The site on this target sets a problem of mixed chemistry. Strands carry two broad aromatic side chains with acidic groups close by, and next to them runs a loop whose exposed backbone can hydrogen-bond with a partner. A binder therefore has to cover flat aromatic surface, answer negative charge with positive charge, and lie close enough to the loop to pair with its backbone. The target is the divalent-cation tolerance protein CutA from Lacipirellulaceae, a member of a widespread protein family; the binder is a nanobody, a single antibody domain. Every structure and every binding outcome described here was computed, and none has been confirmed by experiment.

Target sequence: MLLEVTTTTGDRAIAERIAAELVDKRLAACVQITGPATSSYHWDGAIEITEEWLCTAKSSDDHWGAIQEVVSRLHPYDVPELIATEIVRVSDAYGAWLRRELASVEG

Starting nanobody sequence: QVQLQESGGGSVQAGGSLKLSCAASGRPISDFAMGWFRQAPGQDREFVATIKRDGITNYADSVKGRFTISRDNAKNTGYLQMNSLKPEDTAVYYCAASTHPKASKEEYFQYWGQGTQVTVSS

Predicted structure:
Amino acid sequence: MLLEVTTTTGDRAIAERIAAELVDKRLAACVQITGPATSSYHWDGAIEITEEWLCTAKSSDDHWGAIQEVVSRLHPYDVPELIATEIVRVSDAYGAWLRRELASVEG
Amino acid sequence: QVQLQESGGGSVQAGGSLKLSCAASGRPISDFAMGWFRQAPGQDREFVATIKRDGITNYADSVKGRFTISRDNAKNTGYLQMNSLKPEDTAVYYCAASTHPKASKEEYFQYWGQGTQVTVSS
Repeated sequence: MLLEVTTTTGDRAIAERIAAELVDKRLAACVQITGPATSSYHWDGAIEITEEWLCTAKSSDDHWGAIQEVVSRLHPYDVPELIATEIVRVSDAYGAWLRRELASVEG
Repeated sequence: QVQLQESGGGSVQAGGSLKLSCAASGRPISDFAMGWFRQAPGQDREFVATIKRDGITNYADSVKGRFTISRDNAKNTGYLQMNSLKPEDTAVYYCAASTHPKASKEEYFQYWGQGTQVTVSS
């Protein structure tokens, strides 16, 4: 099952480190960093507004555990956003590329 | 509300060890990320170490390999074990706690202890 995995951080350099490690270890075929995004949420009786960068990885369920480990180690937040959505449709050529990049490097 | 009280500071010769404690009252420390920060005279307060609610730790490069942050939820106490101390480690050390999910920077830490002095003589 192909996944699109997203985490967010207020420090773009951290997003870059996460992206680099996920690609280097073939835990993601591609990682996109987008932003800045405005994050709005309740905190301590008020609405907090902050700037964040999104780190979005094209991957698969086989790598979910390893991605969690990387994010837990590199992400400075106490409780970082880490969510996955299923890729329910993918073009044949792009899907083949994704699966090839995510395969074991021993070949 | 949580109150934090540091203890265990003091004077030690270079190469020595100290263990700081951060006793919490009012709420269980399992509700928080915890951290240690330090401030030398005439300098800005700097990050030393954090421990997330899930137990993952992070350290400043200057202390990595020498300091260990930990906590004991049953005793409601956090700790900083400091080994191989250097004169540059001389500072007031502060324990801090946060419920903010982004507790990664000093600005997100809501609760602070009063500080404990650590002095390392050459």

Residues are numbered sequentially along each chain, not by an antibody convention. On the target, Y41, W43, E48, T50 and E52 lie in strands, D44 and the stretch H75 to P80 in loops, and S72 in a helix. In the starting model, the nanobody's CDR3 covered the strands: H100 lay against Y41 and W43 and hydrogen-bonded to E48, while K102 formed a salt bridge with E52. P101 paired backbone to backbone with D78 and V79. From CDR2, K52 hydrogen-bonded to the loop's backbone, and R53 met D78 with both a backbone hydrogen bond and a salt bridge.

## Y108R

Introducing Y108R was predicted to raise binding to the target. Position 108 is in CDR3, where the binder's Y108 had made only slight contact with the target's E48 and T50. R108 formed a salt bridge with E48 and a hydrogen bond to Y41. There were costs nearby: T99 lost its contact with W43, H100 its packing against E48, and K102 its hydrogen bond to Y41. The likeliest reason for the gain is charge, since arginine is positive and E48 negative. The mutant became the running best.

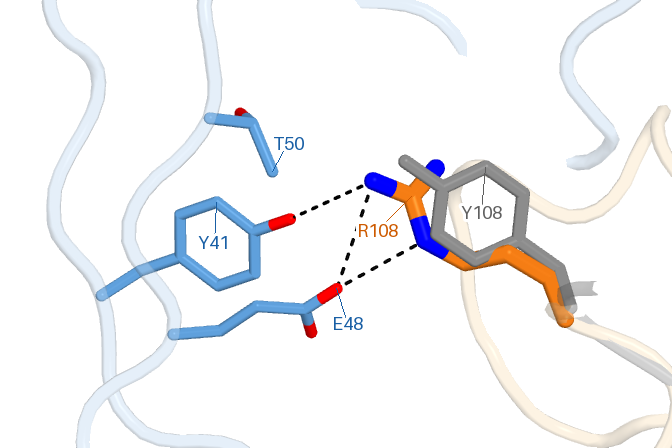
Y108R in close-up, with the old side chain in gray, the new one in orange and the target's Y41, E48 and T50 in blue. Each close-up shows one of several predicted models, with close polar atoms joined by dashes; some don't hold up in repeat predictions, and the text doesn't count them.

## P101A

The interaction between the target and the P101A mutant suffered badly in the prediction. In the running best, P101 of CDR3 shared backbone hydrogen bonds with the target's D78 and V79 and rested its ring against V79. With A101, the model gave no dependable placement at the site, so no new contacts can be read. Alanine could in principle form the same backbone bonds, and the contacts do not explain so large a fall. The replacement was dropped.

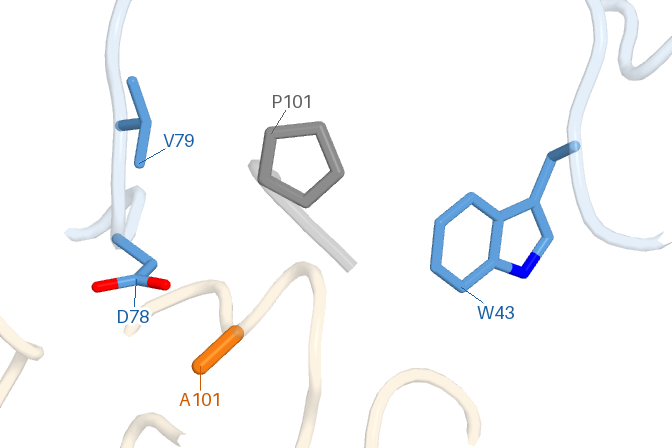
P101A laid onto the earlier design's position, with the target's W43, D78 and V79.

## A33Y/H100N

Here A33Y/H100N was examined. Predicted binding to the target was enhanced by it. A33, in CDR1, had rested against the target's D78, and Y33 did the same with a larger side chain. In CDR3, H100 had hydrogen-bonded to E48 while lying on Y41 and W43; N100 kept both aromatic contacts but turned its hydrogen bond to Y41. K52 lost its bond to the backbone of S72. Tyrosine's greater size may have helped at D78, but the two replacements came together and their shares cannot be separated. Both were carried forward.

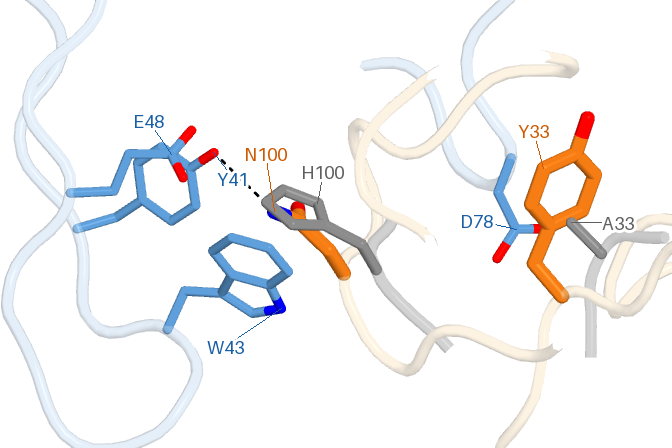
A33Y and H100N in close-up, with the target's Y41, W43, E48 and D78.

## A103R

Introducing A103R was predicted to lower binding to the target, and by a wide margin. A103 sits in CDR3, where its backbone hydrogen-bonded with the backbone of the target's D78. The model could not place R103 reliably. Arginine is far larger than alanine and carries a charge, so a plausible inference is that it did not fit where a small residue had let the two backbones meet. The running best was unchanged.

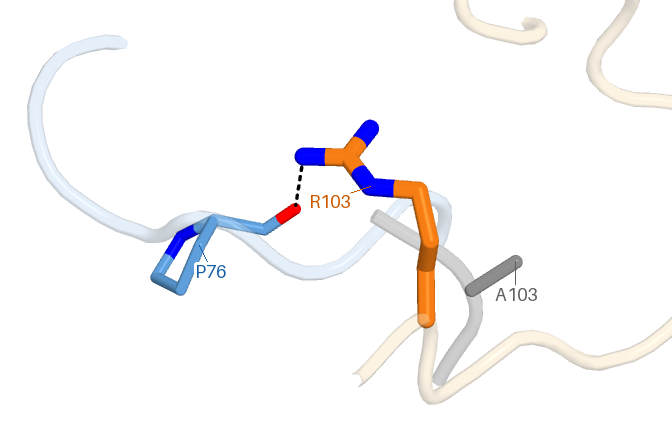
A103R in close-up, with the target's P76.

## K102L

The interaction between the target and the K102L mutant suffered, again heavily by prediction. K102, in CDR3, had lain against the target's Y41, Y77 and E52 and formed a salt bridge with E52. L102 had no dependable placement. Leucine can cover an aromatic ring, but it has no charge with which to answer E52, and that loss probably mattered. K102 stayed.

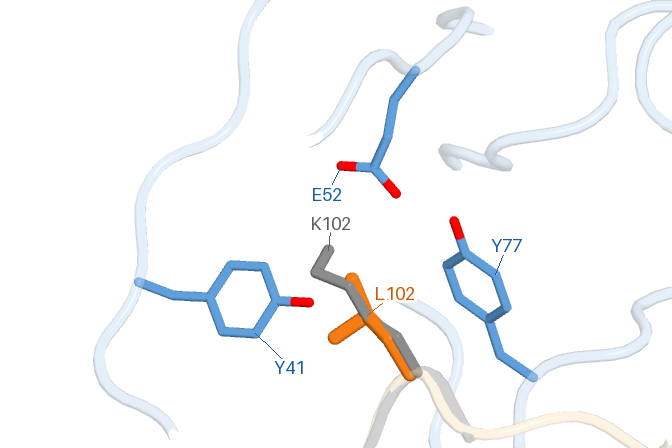
K102L in close-up, with the target's Y41, E52 and Y77.

## N100K/K102M

Here N100K/K102M was examined. Predicted binding to the target was greatly diminished by it. The two CDR3 residues had divided the strand surface between them: N100 hydrogen-bonded to Y41 and lay on Y41 and W43, while K102 covered Y41 and Y77 and paired with E52. Neither new side chain was placed with any assurance. Methionine, like leucine, is uncharged and cannot replace the salt bridge with E52, which may account for part of the fall. The share due to N100K is unknown. Neither replacement was kept.

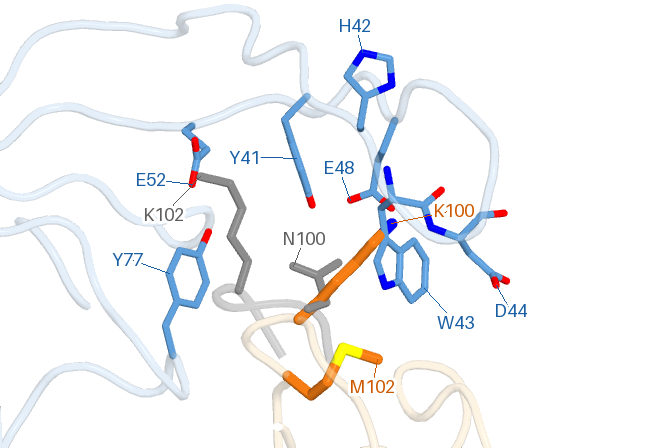
N100K and K102M laid onto the earlier design's position, with the target's Y41, W43, E48, E52 and Y77 among the residues drawn.

## D54S/T99S/S104D/R108L

Introducing D54S/T99S/S104D/R108L was predicted to lower binding to the target by a large amount. The nanobody also moved on the site. R108 had formed a salt bridge with E48, hydrogen-bonded to T50 and lain on W43; L108 only grazed W43 and E48. Elsewhere in CDR3, D104 kept the contact with P76 and added Y77, while S99 grazed W43 much as T99 had. In CDR2, S54 came into slight contact with D78, which D54 had not steadily touched. R53 lost V79, and A103 lost its backbone bond with D78. Removing the positive charge beside E48 is a likely contributor, but four replacements were made at once. The running best stood.

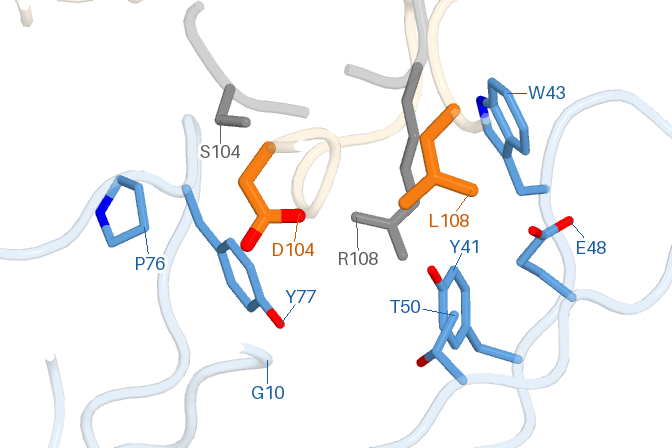
S104D and R108L in close-up, with the target's Y41, W43, E48, T50, P76 and Y77 among the residues drawn.

## I56T/N100G

The interaction between the target and the I56T/N100G mutant suffered severely, according to the prediction. I56, in CDR2, had rested against the target's S72, and N100 had held Y41 and W43 from CDR3. Neither T56 nor G100 could be placed reliably. Glycine has no side chain to lay on the aromatic pair or to hydrogen-bond with Y41, which may explain some of the loss, though I56T was never separated from it. Both were set aside.

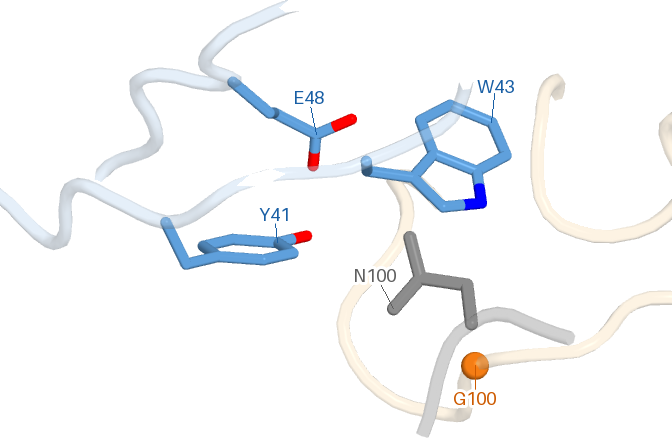
N100G laid onto the earlier design's position, with the target's Y41, W43 and E48.

## T99S/Q110N

Here T99S/Q110N was examined. Predicted binding to the target was enhanced by it. Both positions are in CDR3. S99 made the same slight contact with W43 that T99 had. Q110 had hydrogen-bonded to W43 and D44 while lying on W43; the shorter N110 kept the packing and the bond to D44 but gave up the bond to W43. On paper that is a small net loss, so the contacts do not explain the gain, nor do they show which replacement produced it. The pair entered the running best.

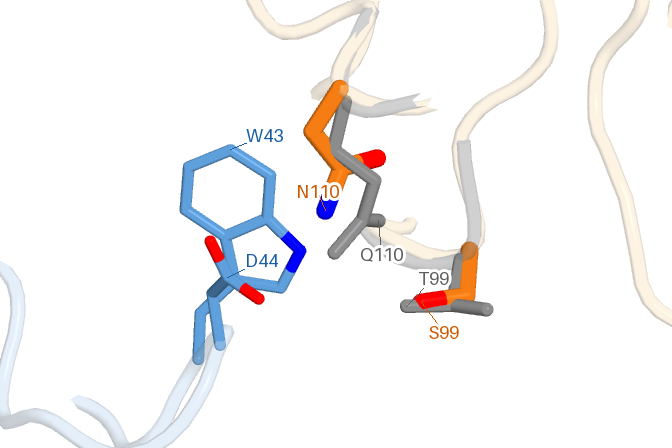
T99S and Q110N in close-up, with the target's W43 and D44.

## S99D/S104E/E107R/F109W

Introducing S99D/S104E/E107R/F109W was predicted to raise binding to the target. All four lie in CDR3. D99 formed a hydrogen bond to W43 where S99 had only brushed it, and E104 reached Y77 as well as the P76 that S104 had covered. W109 touched W43 lightly, where F109 had made no steady contact, and position 107 had none before or after. R108 gave up its salt bridge with E48 and its bond to Y41 for a hydrogen bond to T50. Glutamate's greater length may explain the added contact at Y77, but the gain belongs to the set as a whole. All four were carried forward.

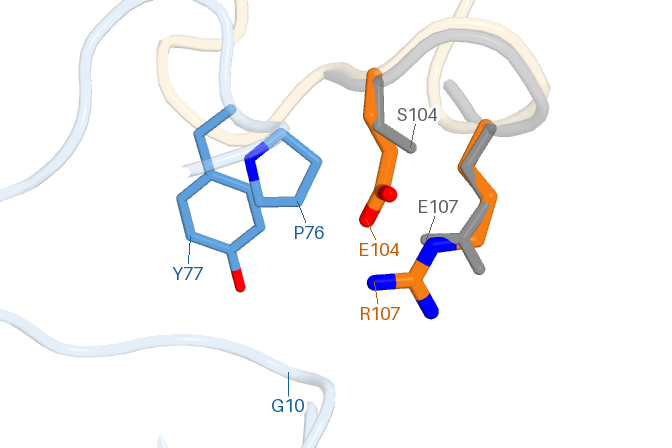
S104E and E107R in close-up, with the target's G10, P76 and Y77.

## K102Q/R108N

The interaction between the target and the K102Q/R108N mutant suffered greatly in the prediction. Q102 still lay on Y41 and Y77 and gained a hydrogen bond to Y77, but it lost both the packing and the salt bridge with E52. N108 remained on W43 without the bond to T50 that R108 had made. I56 regained contact with S72, which did not compensate. Both replacements removed a positive charge from a site with acidic residues, a probable reason for the fall, though their effects cannot be told apart. The running best was retained.

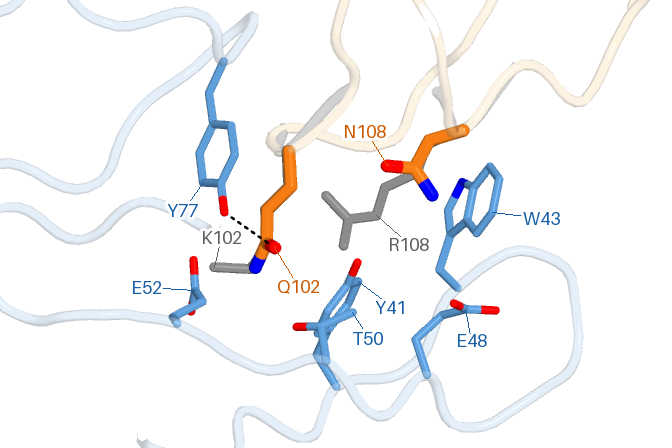
K102Q and R108N in close-up, with the target's Y41, W43, E48, T50, E52 and Y77.

## S98L/P101T

Here S98L/P101T was examined. Predicted binding to the target was strongly diminished by it. S98 had made only slight contact with W43, whereas P101 had supplied backbone hydrogen bonds to D78 and V79 and packing against V79. Neither L98 nor T101 was placed dependably. Without a trustworthy model of the contacts, the cause stays open, as does the division of blame. Neither replacement was adopted.

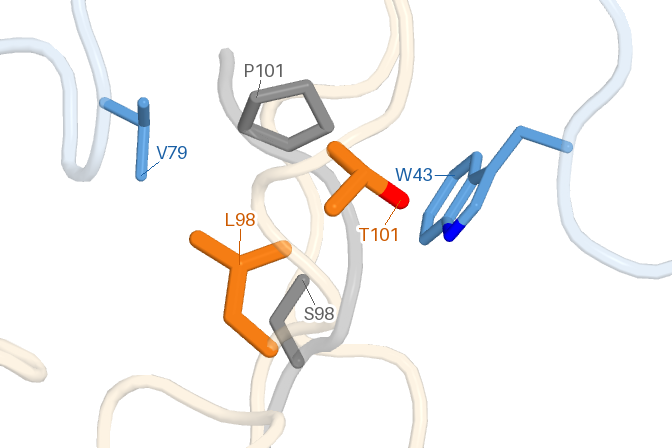
S98L and P101T laid onto the earlier design's position, with the target's W43 and V79.

## D99S/R108Y

Introducing D99S/R108Y was predicted to lower binding to the target sharply. S99 slipped back to a slight contact with W43, losing the hydrogen bond D99 had made. Y108 lay on W43 and E48 and hydrogen-bonded to E48, but the bond from R108 to T50 was gone. I56 gained S72, while N110 lost its packing against D44. Y108 was thus well occupied, yet neutral; the loss of arginine's charge near E48 may have outweighed its new contacts. The two changes were not tested apart, and neither was kept.

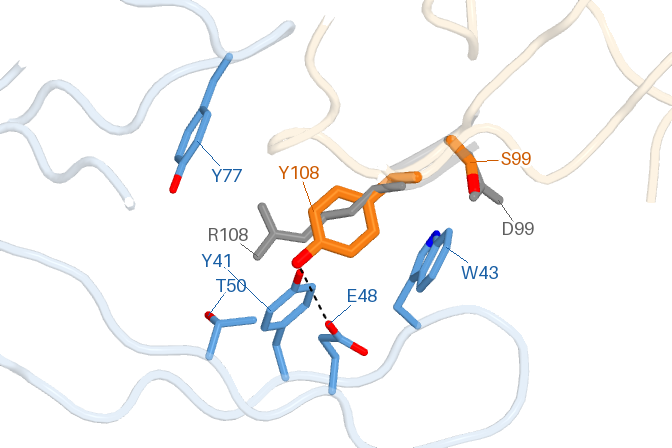
D99S and R108Y in close-up, with the target's Y41, W43, E48, T50 and Y77.

## D99V/P101I

The interaction between the target and the D99V/P101I mutant suffered, with a large predicted loss. I101 reproduced every listed contact of P101: the backbone bonds with D78 and V79 and the packing on V79. V99 only grazed W43. Around them, N100 lost its hydrogen bond and packing with Y41, and R108 exchanged its bond to T50 for a salt bridge with E48. Valine's side chain is nonpolar and cannot replace the hydrogen bond D99 made to W43, a possible part of the cause. The running best remained in place.

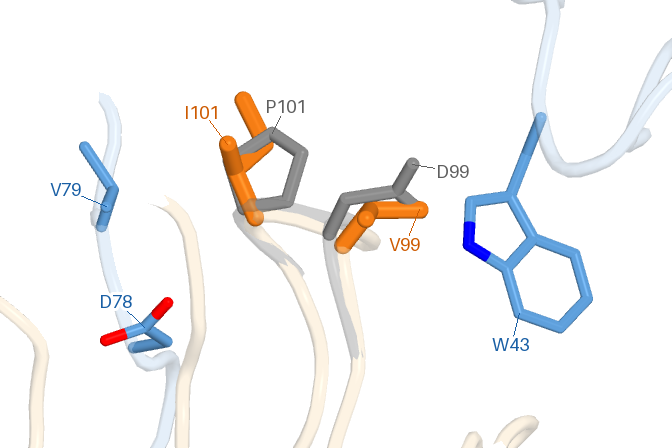
D99V and P101I in close-up, with the target's W43, D78 and V79.

## N100G/R108Y

Here N100G/R108Y was examined. Predicted binding to the target was greatly diminished by it. N100 had covered Y41 and W43 and hydrogen-bonded to Y41; R108 had lain on W43 and bonded to T50. The model placed neither G100 nor Y108 with assurance. Glycine's lack of a side chain and tyrosine's lack of positive charge both plausibly weakened the hold on the strands, in proportions that cannot be determined. Neither was carried forward.

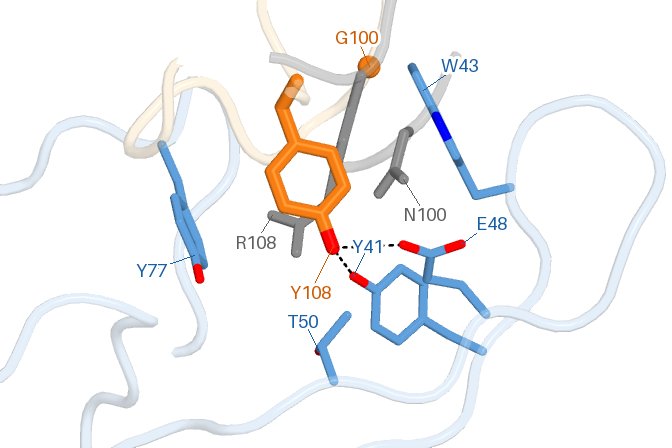
N100G and R108Y in close-up, with the target's Y41, W43, E48, T50 and Y77.

## R108V

Introducing R108V was predicted to lower binding to the target by a large margin. V108 still lay on W43 but made no hydrogen bond to T50, and N110 lost its packing against D44. With a single replacement, the fall can be assigned to position 108. Valine is nonpolar and uncharged, so contact with the aromatic ring alone was probably not enough there. R108 was kept.

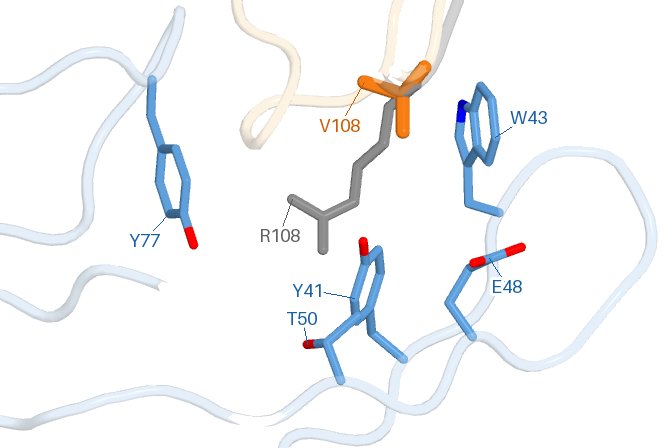
R108V in close-up, with the target's Y41, W43, E48, T50 and Y77.

## The best design

The best design overall was the mutant that brought in S99D/S104E/E107R/F109W, built on the earlier gains Y108R, A33Y/H100N and T99S/Q110N. Its predicted binding was far better than that of the starting nanobody.

Final nanobody sequence: QVQLQESGGGSVQAGGSLKLSCAASGRPISDFYMGWFRQAPGQDREFVATIKRDGITNYADSVKGRFTISRDNAKNTGYLQMNSLKPEDTAVYYCAASDNPKAEKERRWNYWGQGTQVTVSS

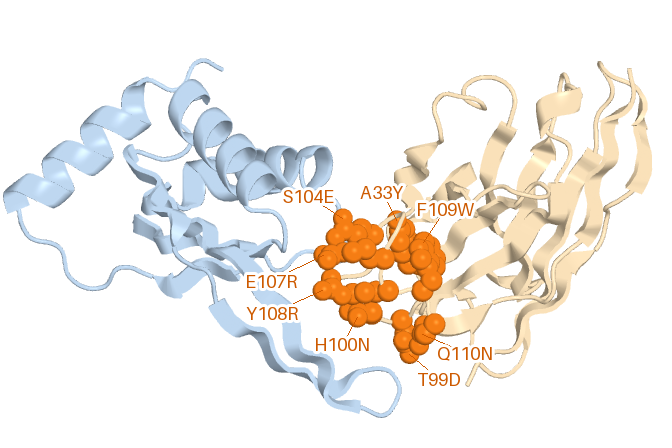
The whole final complex, with the target in pale blue, the binder in pale orange and the side chains that differ from the start shown as orange spheres.

## What this target wants from a binder

The predictions favor a CDR3 that brings positive charge to the strands and keeps its backbone close to the loop. Position 102 should be lysine, which pairs with E52 while covering Y41 and Y77. Leucine alone failed there, and methionine and glutamine failed in company. Position 108 favors arginine: it improved on tyrosine, and valine alone cost a great deal. Leucine, asparagine and tyrosine also accompanied large losses. Its exact partner matters less clearly, since it shifted among E48, Y41 and T50.

At the loop, P101 and A103 pair with the backbone of D78, and P101 also with that of V79. Proline is the safest choice at 101, although the contacts do not show why, and 103 is best kept small. K52 and R53 also hold this loop in the final model, but neither was varied.

Other preferences are less certain because the edits came in groups. A modest polar side chain, asparagine, suits position 100 beside Y41 and W43; lysine and glycine appeared there only in failures. Aspartate at 99 can hydrogen-bond to W43, glutamate at 104 can cover P76 and Y77, asparagine at 110 can bond to D44, and tyrosine at 33 can rest on D78. Each belonged to a favorable combination, without proof of its own share.

The predictions warn most clearly against giving up positive charge at 102 or 108, replacing P101, or putting a large charged side chain at 103. They also caution against counting contacts: several losing mutants gained one or kept most of those they had.